# Substitutions in a nanobody against a glyoxalase-like protein

The target is a glyoxalase-like domain-containing protein from the Terrabacteria group: MELVFVLDCRAPDTLADFWAAALGYERGVFDPPYVKLTDPSGNGPPLLLQRVPEPKTVKNRMHLDLRVADMDAELARVGGLGATVVRGPFVDDGWPTTVLADPEGNEFCVIVPPGEENP

Our starting nanobody, numbered sequentially along its chain, is: QVQLVESGGGMVQPGGSLRLSCAASGFTVGDVAMSWVRRAPGKGPEWVSTITRGGGKISYADSVKGRFTISRDNAKNTLYLQMNSLKPEDTALYYCTAVYLPSDYGSGPGSTYWGQGTQVTVSS

Folding the sequences together gives this model.
């Protein structure tokens, strides 16, 4: 069995640039309706972007968490790539957490594991 | 209102240097995390460098590490990017960005601001 995450979207060729940069993944060519993103280390699961006709109308019920050491640095990094801050930062069960949206409005989180000491 | 205005771009030869400036208004540059991002023709955005609020941490993309230096001058409310040892692959439109945290419920989503950008062209 191989695990692959699929993110339905309107413009996979455009959205792939955001997620490739945000994850440090390599994007493939647009092979309609798909763009595949792969971790060059081979450790992380692929992210497959799939074009769908439906617009996003409600909050996504599945989202990615980016676990990082420094909230402020990561928010600035992904914000510069095209993410927007939806809510936060706040502390969720001891985890500093911020909810963001990708350029198409798909939610994801930046979180810091408890016990990380940052300025 | 928040405004970011980049300047200092231009044409240089490989190995040359430029210093980009990002003049901010509507906020204090030390109070928010700020980044430089670039976009080469026909390509997606590429993160270049970030400085956190208070200047506590600075980070760079591997492609520019050792050649570029981010800094800020709080008295001038300006962010800088010193670019040394420029290469043709550094040719891009460079923008500064700022990320504001959202207000809690009822105030709407958070805000990310971008300037219009300044063109850097490295060619012989």
């Amino acid at each position: 069995m191989e695990l692959v995450f699929v993110l339905d979207c309107r413009a996979p060729d455009t959205l792939a640039d955001f997620w490739a940069a945000a994850l440090g993944y390599e994007r493939g060519v647009f092979d309609p309706p798909y763009v595949k993103l792969t971790d060059p280390s081979g450790n992380g699961p692929p992210l497959l972007l799939q074009r769908v006709p439906e617009p996003k109308t409600v909050k996504n019920r599945m989202h990615l968490d980016l676990r990082v050491a420094d909230m402020d640095a990561e928010l600035a990094r992904v914000g510069g790539l095209g993410a927007t801050v939806v809510r936060g930062p706040f502390v969720d069960d001891g985890w500093p957490t911020t909810v963001l949206a990708d350029p198409e409005g798909n939610e994801f989180c930046v979180i810091v594991p408890p016990g990380e000491e940052n300025p | 209102q928040v405004q970011l205005v980049e300047s200092g771009g231009g044409m240089v030869q490989p190995g040359g240097s430029l210093r980009l400036s990002c003049a901010a208004s509507g906020f204090t540059v030390g109070d928010v995390a700020m980044s430089w991002v670039r976009r080469a023709p026909g390509k997606g955005p590429e993160w270049v460098s970030t400085i956190t609020r208070g200047g506590g941490k600075i980070s760079y993309a591997d492609s520019v590490k050792g050649r570029f230096t981010i800094s800020r001058d709080n008295a001038k409310n300006t962010l800088y990017l010193q670019m040394n040892s420029l290469k043709p692959e550094d040719t891009a439109l460079y923008y500064c960005t700022a990320v504001y945290l959202p207000s809690d419920y009822g105030s709407g989503p958070g805000s990310t601001y971008w300037g219009q950008g300044t063109q850097v062209t490295v060619s012989s």

Nothing here is measured; every structure and binding outcome is a computed prediction.

1. I'd call G55E a predicted winner for binding the target. Neither Gly55 nor Glu55, in the binder's CDR2, makes lasting contact with the target, so the contacts don't explain the gain. This design becomes the running best.

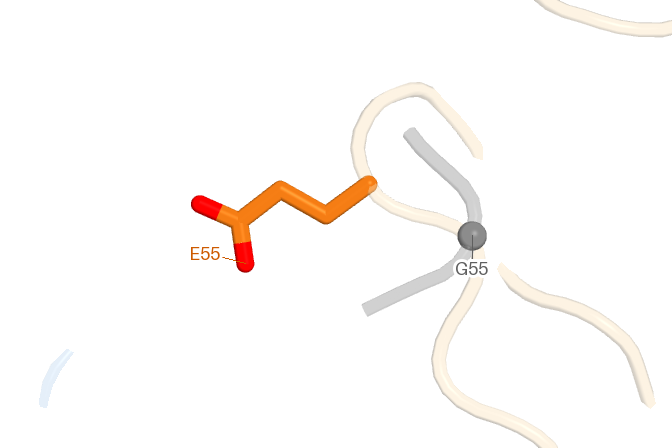
G55E, with no target residue near enough to draw; close-ups show the old side chain in gray, the new in orange and target residues in blue. These views use one predicted model apiece and draw its polar contacts as dashes; the description keeps to bonds found in a majority of the models.

2. We evaluate R53H+T112Y, and this binder is predicted to bind about as strongly as the running best. In CDR2, His53 trades arginine's salt bridge to target Asp72 for hydrogen bonds and packing there. In CDR3, Thr112 rests on target Gly79, while the larger Tyr112 also reaches target Leu75, Thr84 and Val85. The pose shifts, adding some contacts but breaking others, including binder Ser35's hydrogen bond to target Ala76. Gains and losses may cancel, and neither substitution is kept.

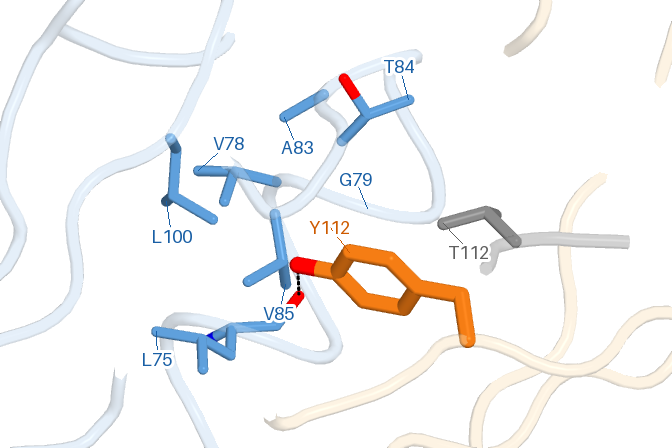
T112Y among target Leu75, Gly79, Thr84 and Val85.

3. What G108Q produces, where the target is concerned, is essentially unaltered predicted binding. Gly108 in CDR3 only grazes target Val86, and Gln108 finds no regular partner. Binder Pro102 gains contact with target Val85, while binder Tyr105 leaves target Pro89. We keep Gly108.

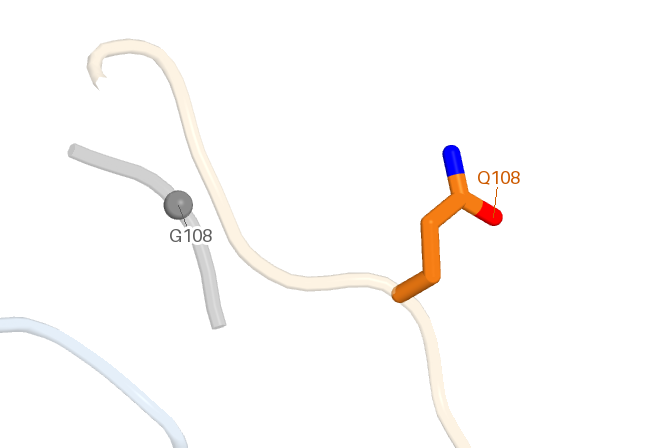
G108Q, with the old binder overlaid on the new pose.

4. For the S35H+T50E variant, predicted binding deteriorates sharply. In the running best, Ser35 in CDR1 hydrogen-bonds to the backbone of target Ala76, and Thr50 in CDR2 brushes the same helix. The variant cannot be placed reliably on the target. Larger side chains may not fit against that helix, though we can't separate their effects. Both are dropped.

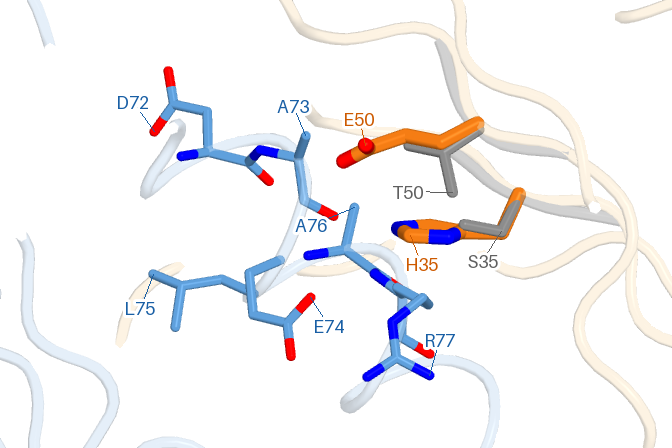
S35H+T50E overlaid on the earlier pose, beside target Ala73, Ala76 and Arg77.

5. I'd call G106K neutral for predicted binding. Gly106 in CDR3 skims target Arg87, and Lys106 holds on to nothing in the target, so little seems at stake here. The running best stands.

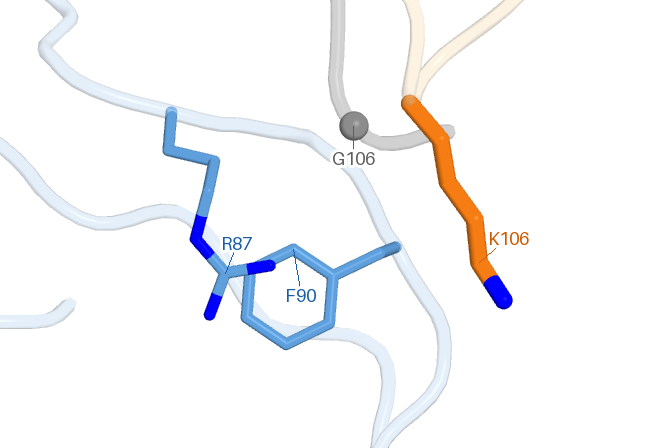
G106K near target Arg87 and Phe90.

6. We evaluate S35E, and this binder is expected to bind far more weakly than the running best. Binder Ser35 offers a small hydroxyl to the backbone of target Ala76; with glutamate, no dependable pose emerges. I infer that a long, charged group fits poorly so close to the helix, and crowding would also fit the earlier histidine design. Ser35 stays.

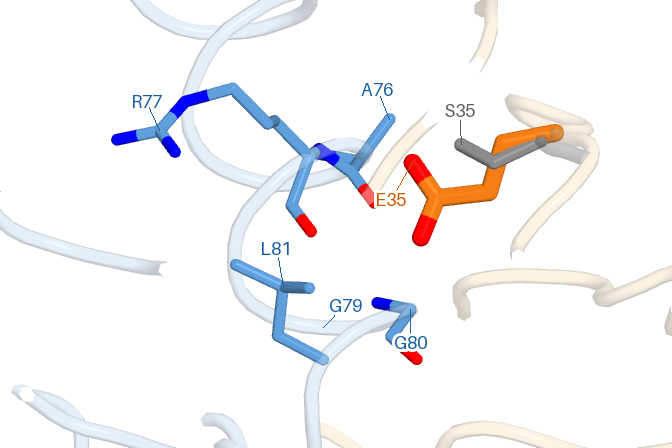
S35E overlaid on the earlier pose, beside target Ala76, Gly79 and Gly80.

7. What T50F produces is much weaker predicted binding. Binder Thr50 lightly meets target Ala73, Ala76 and Arg77, whereas the phenylalanine design has no trustworthy placement. A light contact need not mean spare room, and this gap is probably too narrow for a ring. We keep Thr50.

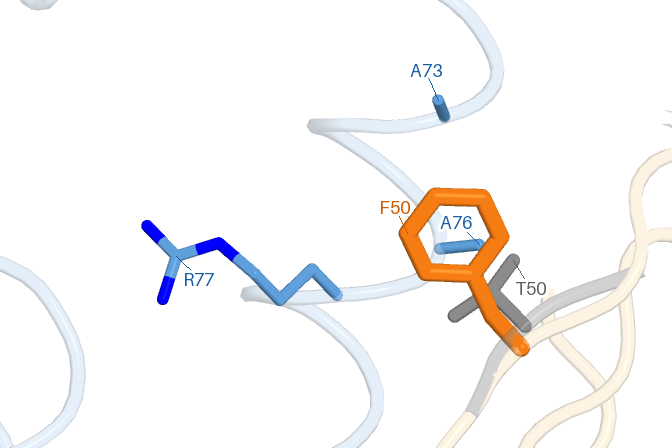
T50F facing target Ala73, Ala76 and Arg77.

8. For the P102V variant, modelled binding persists about unchanged. Pro102 in CDR3 just reaches target Gly88, and Val102 makes no consistent contact, while binder Ala33 picks up target Asp72. The proline's faint contact appears dispensable, but the substitution is not carried forward.

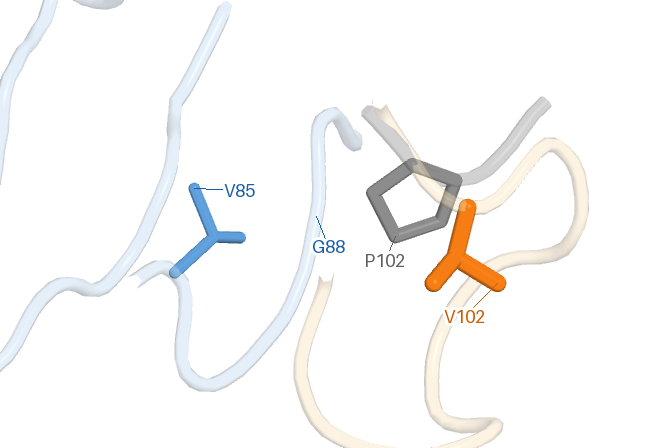
P102V near target Val85 and Gly88.

9. I'd call K57Y a predicted loser for binding the target. Lys57 in CDR2 forms a salt bridge with Asp70 in a target loop. Tyr57 merely lies against that aspartate, and binder Thr50 gains packing with target Ala73. Neutral packing apparently cannot replace the charge pair, so Lys57 remains.

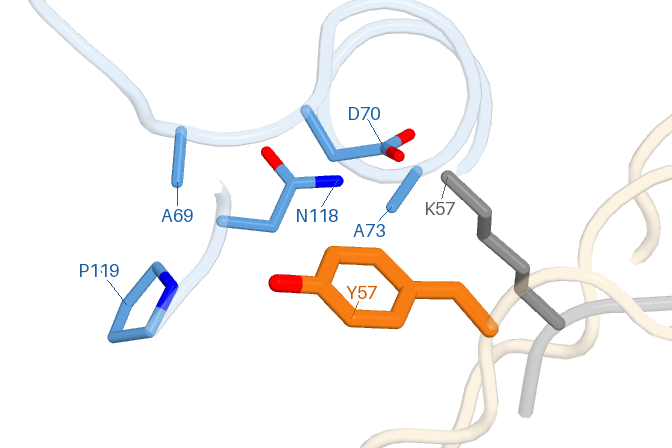
K57Y beside target Asp70, Ala73 and Asn118.

10. We evaluate Y105V, and this binder is predicted to bind more strongly than the running best. Tyr105 in CDR3 leans on target Pro89 and Phe90. Val105 gives up both, while binder Pro102 gains contact with target Val85. Perhaps the smaller residue lets the loop settle better, though the contacts alone don't establish that. Val105 joins Glu55 in the running best.

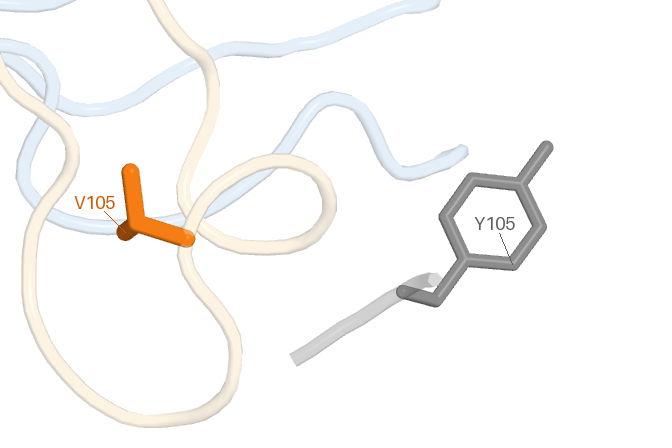
Y105V, with the old binder overlaid on the new pose.

11. What Y100L+G110N produces is much tighter predicted binding. Both sit in CDR3, where position 100 has no stable target contact before or after. Binder Gly110 makes a backbone-to-backbone hydrogen bond with target Val85, which Asn110 lacks. Instead, binder Ser111 now bonds to that backbone and nestles against the valine. Binder Ala33 gains target Asp72, while binder Val99 and Pro102 lose contacts. The loop may be seating itself more favorably, but neither substitution can take sole credit. Both enter the running best.

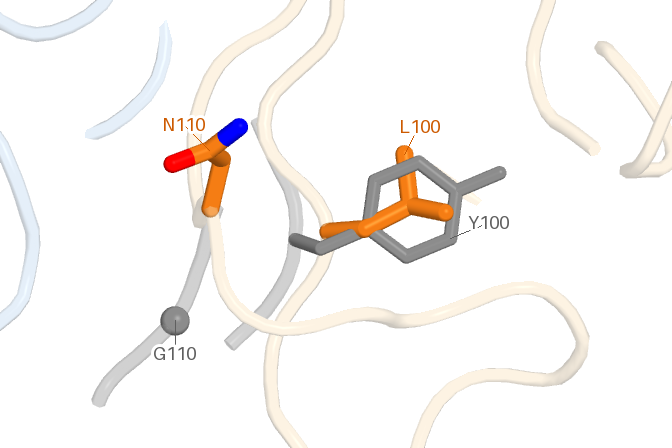
Y100L+G110N, with the old binder overlaid on the new pose.

12. For the T50S+T52I variant, computed binding deteriorates greatly. In CDR2, Ser50 still brushes target Ala76 and Arg77 but no longer Ala73, and Ile52 meets target Asp72 and Ala73 just as threonine does. Binder Ala33 switches from target Asp72 to Ala76. Such modest changes don't explain so large a loss, and we retain both threonines.

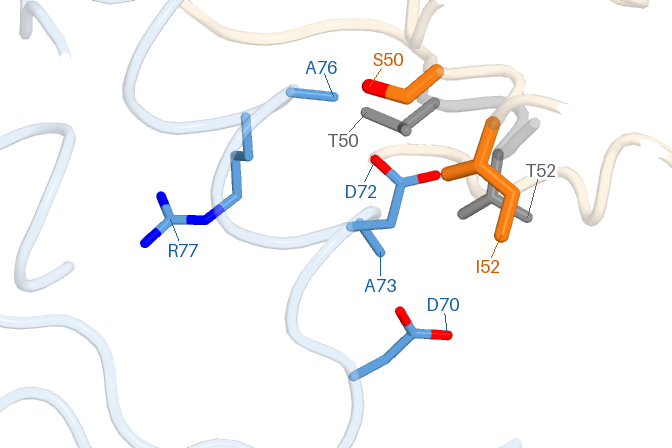
T50S+T52I along target Asp72, Ala73, Ala76 and Arg77.

13. I'd call T52W+K57W a predicted loser by a wide margin. Binder Thr52 sits against target Asp72 and Ala73, and binder Lys57 pairs with target Asp70. With two tryptophans, no convincing complex is modelled. Added bulk, lost charge or both could be responsible, and neither substitution is kept.

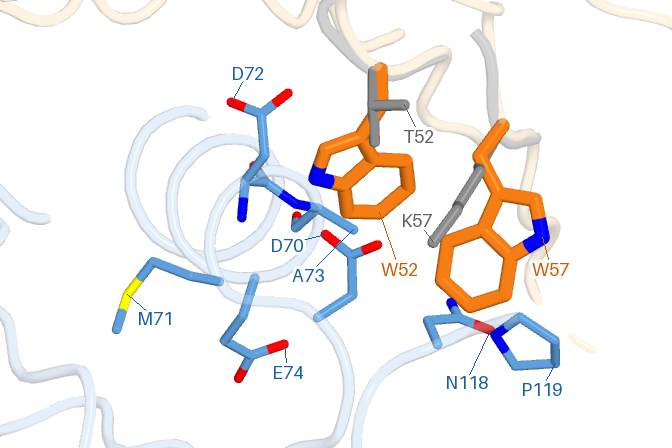
T52W+K57W overlaid on the earlier pose, near target Asp70, Asp72 and Ala73.

14. We evaluate S111T, and this binder is expected to bind about as strongly as the running best. In CDR3, serine and threonine both press against target Val85 and hydrogen-bond to its backbone. The extra methyl group seems tolerated without adding anything, so Ser111 stays.

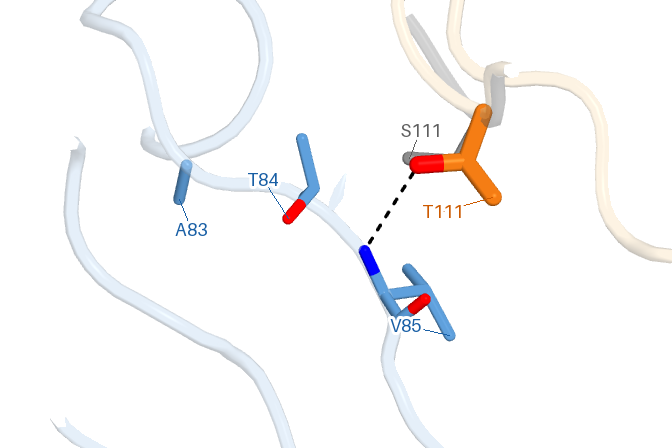
S111T beside target Ala83, Thr84 and Val85.

15. What A33F+I58T produces is far weaker modelled binding. Ala33 in CDR1 touches target Asp72, and Phe33 extends to target Leu75 and Ala76 as well. Position 58 in CDR2 has no regular target partner either way. Some packing appears elsewhere, but binder Thr52 loses target Ala73, and binder Arg53 loses its backbone hydrogen bond and packing with target Asp72. I suspect the ring wedges CDR2 away, though the pair leaves that unproven. Both are discarded.

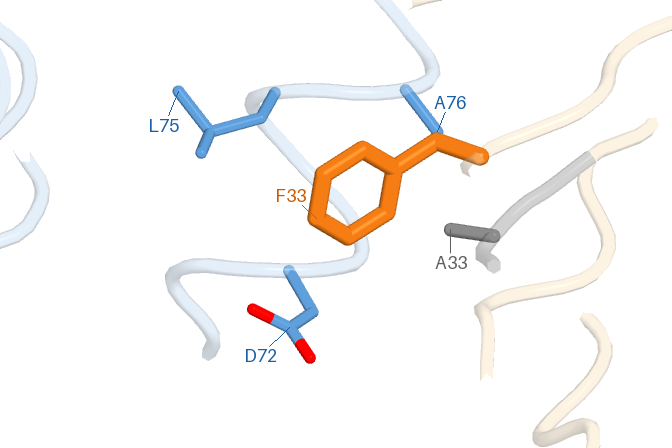
A33F against target Asp72, Leu75 and Ala76.

16. For the K57R variant, predicted binding persists essentially unchanged. Binder Arg57 preserves lysine's salt bridge to target Asp70 and adds contact with target Asn118. Set beside the tyrosine design, this suggests that positive charge is what matters here. The running best keeps Lys57.

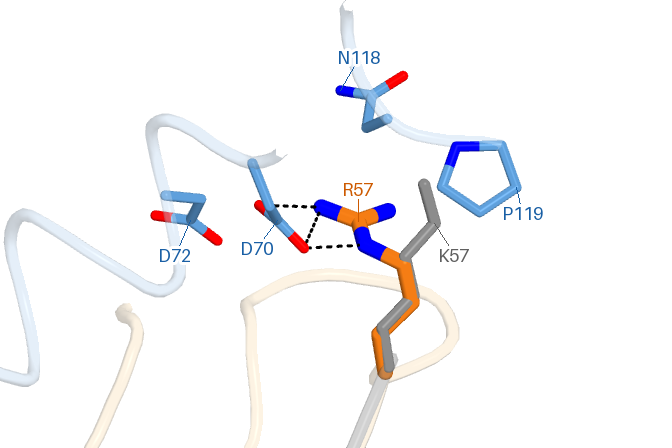
K57R near target Asp70, Asp72 and Asn118.

17. I'd call A33K a heavy loser for predicted binding. Binder Ala33 lies against target Asp72, so lysine might seem to offer a salt bridge, yet this design finds no reliable pose. As with phenylalanine, the likely problem is too little room beside the helix. Ala33 stays.

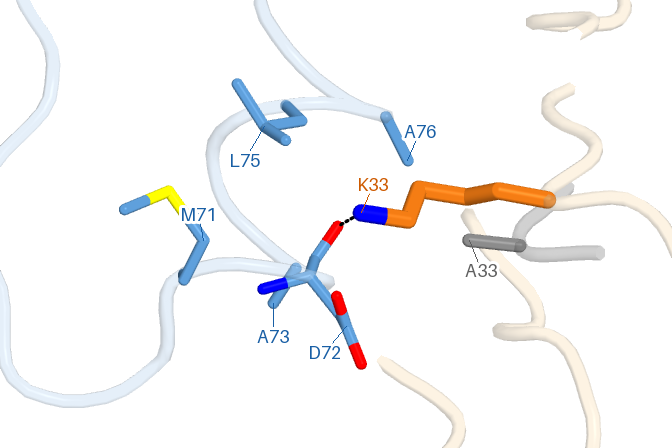
A33K near target Asp72, Leu75 and Ala76.

The best design overall is design 11, which carries G55E+Y100L+Y105V+G110N and is predicted to bind far better than the start, with a confidently modelled interface.

Its sequence is: QVQLVESGGGMVQPGGSLRLSCAASGFTVGDVAMSWVRRAPGKGPEWVSTITRGEGKISYADSVKGRFTISRDNAKNTLYLQMNSLKPEDTALYYCTAVLLPSDVGSGPNSTYWGQGTQVTVSS

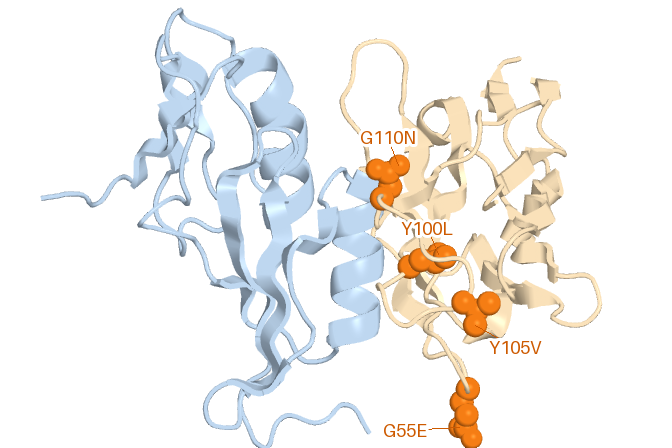
The final complex, with the target pale blue, the binder pale orange and side chains that differ from the start as orange spheres.

So what does this target want? Along its helix from Asp72 to Leu81, the predictions favor compact binder side chains: Ala33 against target Asp72, Ser35 bonding to the backbone of target Ala76, and threonines at 50 and 52. Binder Val37, Pro45, Trp47, Thr97 and Trp114 cover the rest of that helix, though none is varied here.

At the target's acidic patch, the predictions favor lysine or arginine at binder position 57, opposite target Asp70. Binder Arg53 pairs with target Asp72, although a hydrogen-bonding histidine is tolerated alongside T112Y.

In CDR3, they favor serine or threonine at 111 to engage target Val85, with binder Leu101 against target Val85 and Pro89, and binder Thr112 bonding to the backbone of target Ala83. The retained Leu100, Val105 and Asn110, like Glu55 in CDR2, make no lasting target contact, so any benefit from them is probably indirect.

Above all, the predictions favor avoiding large side chains at binder positions 33, 35 and 50, leaving the Thr50 and Thr52 pair intact, and preserving the positive charge at 57.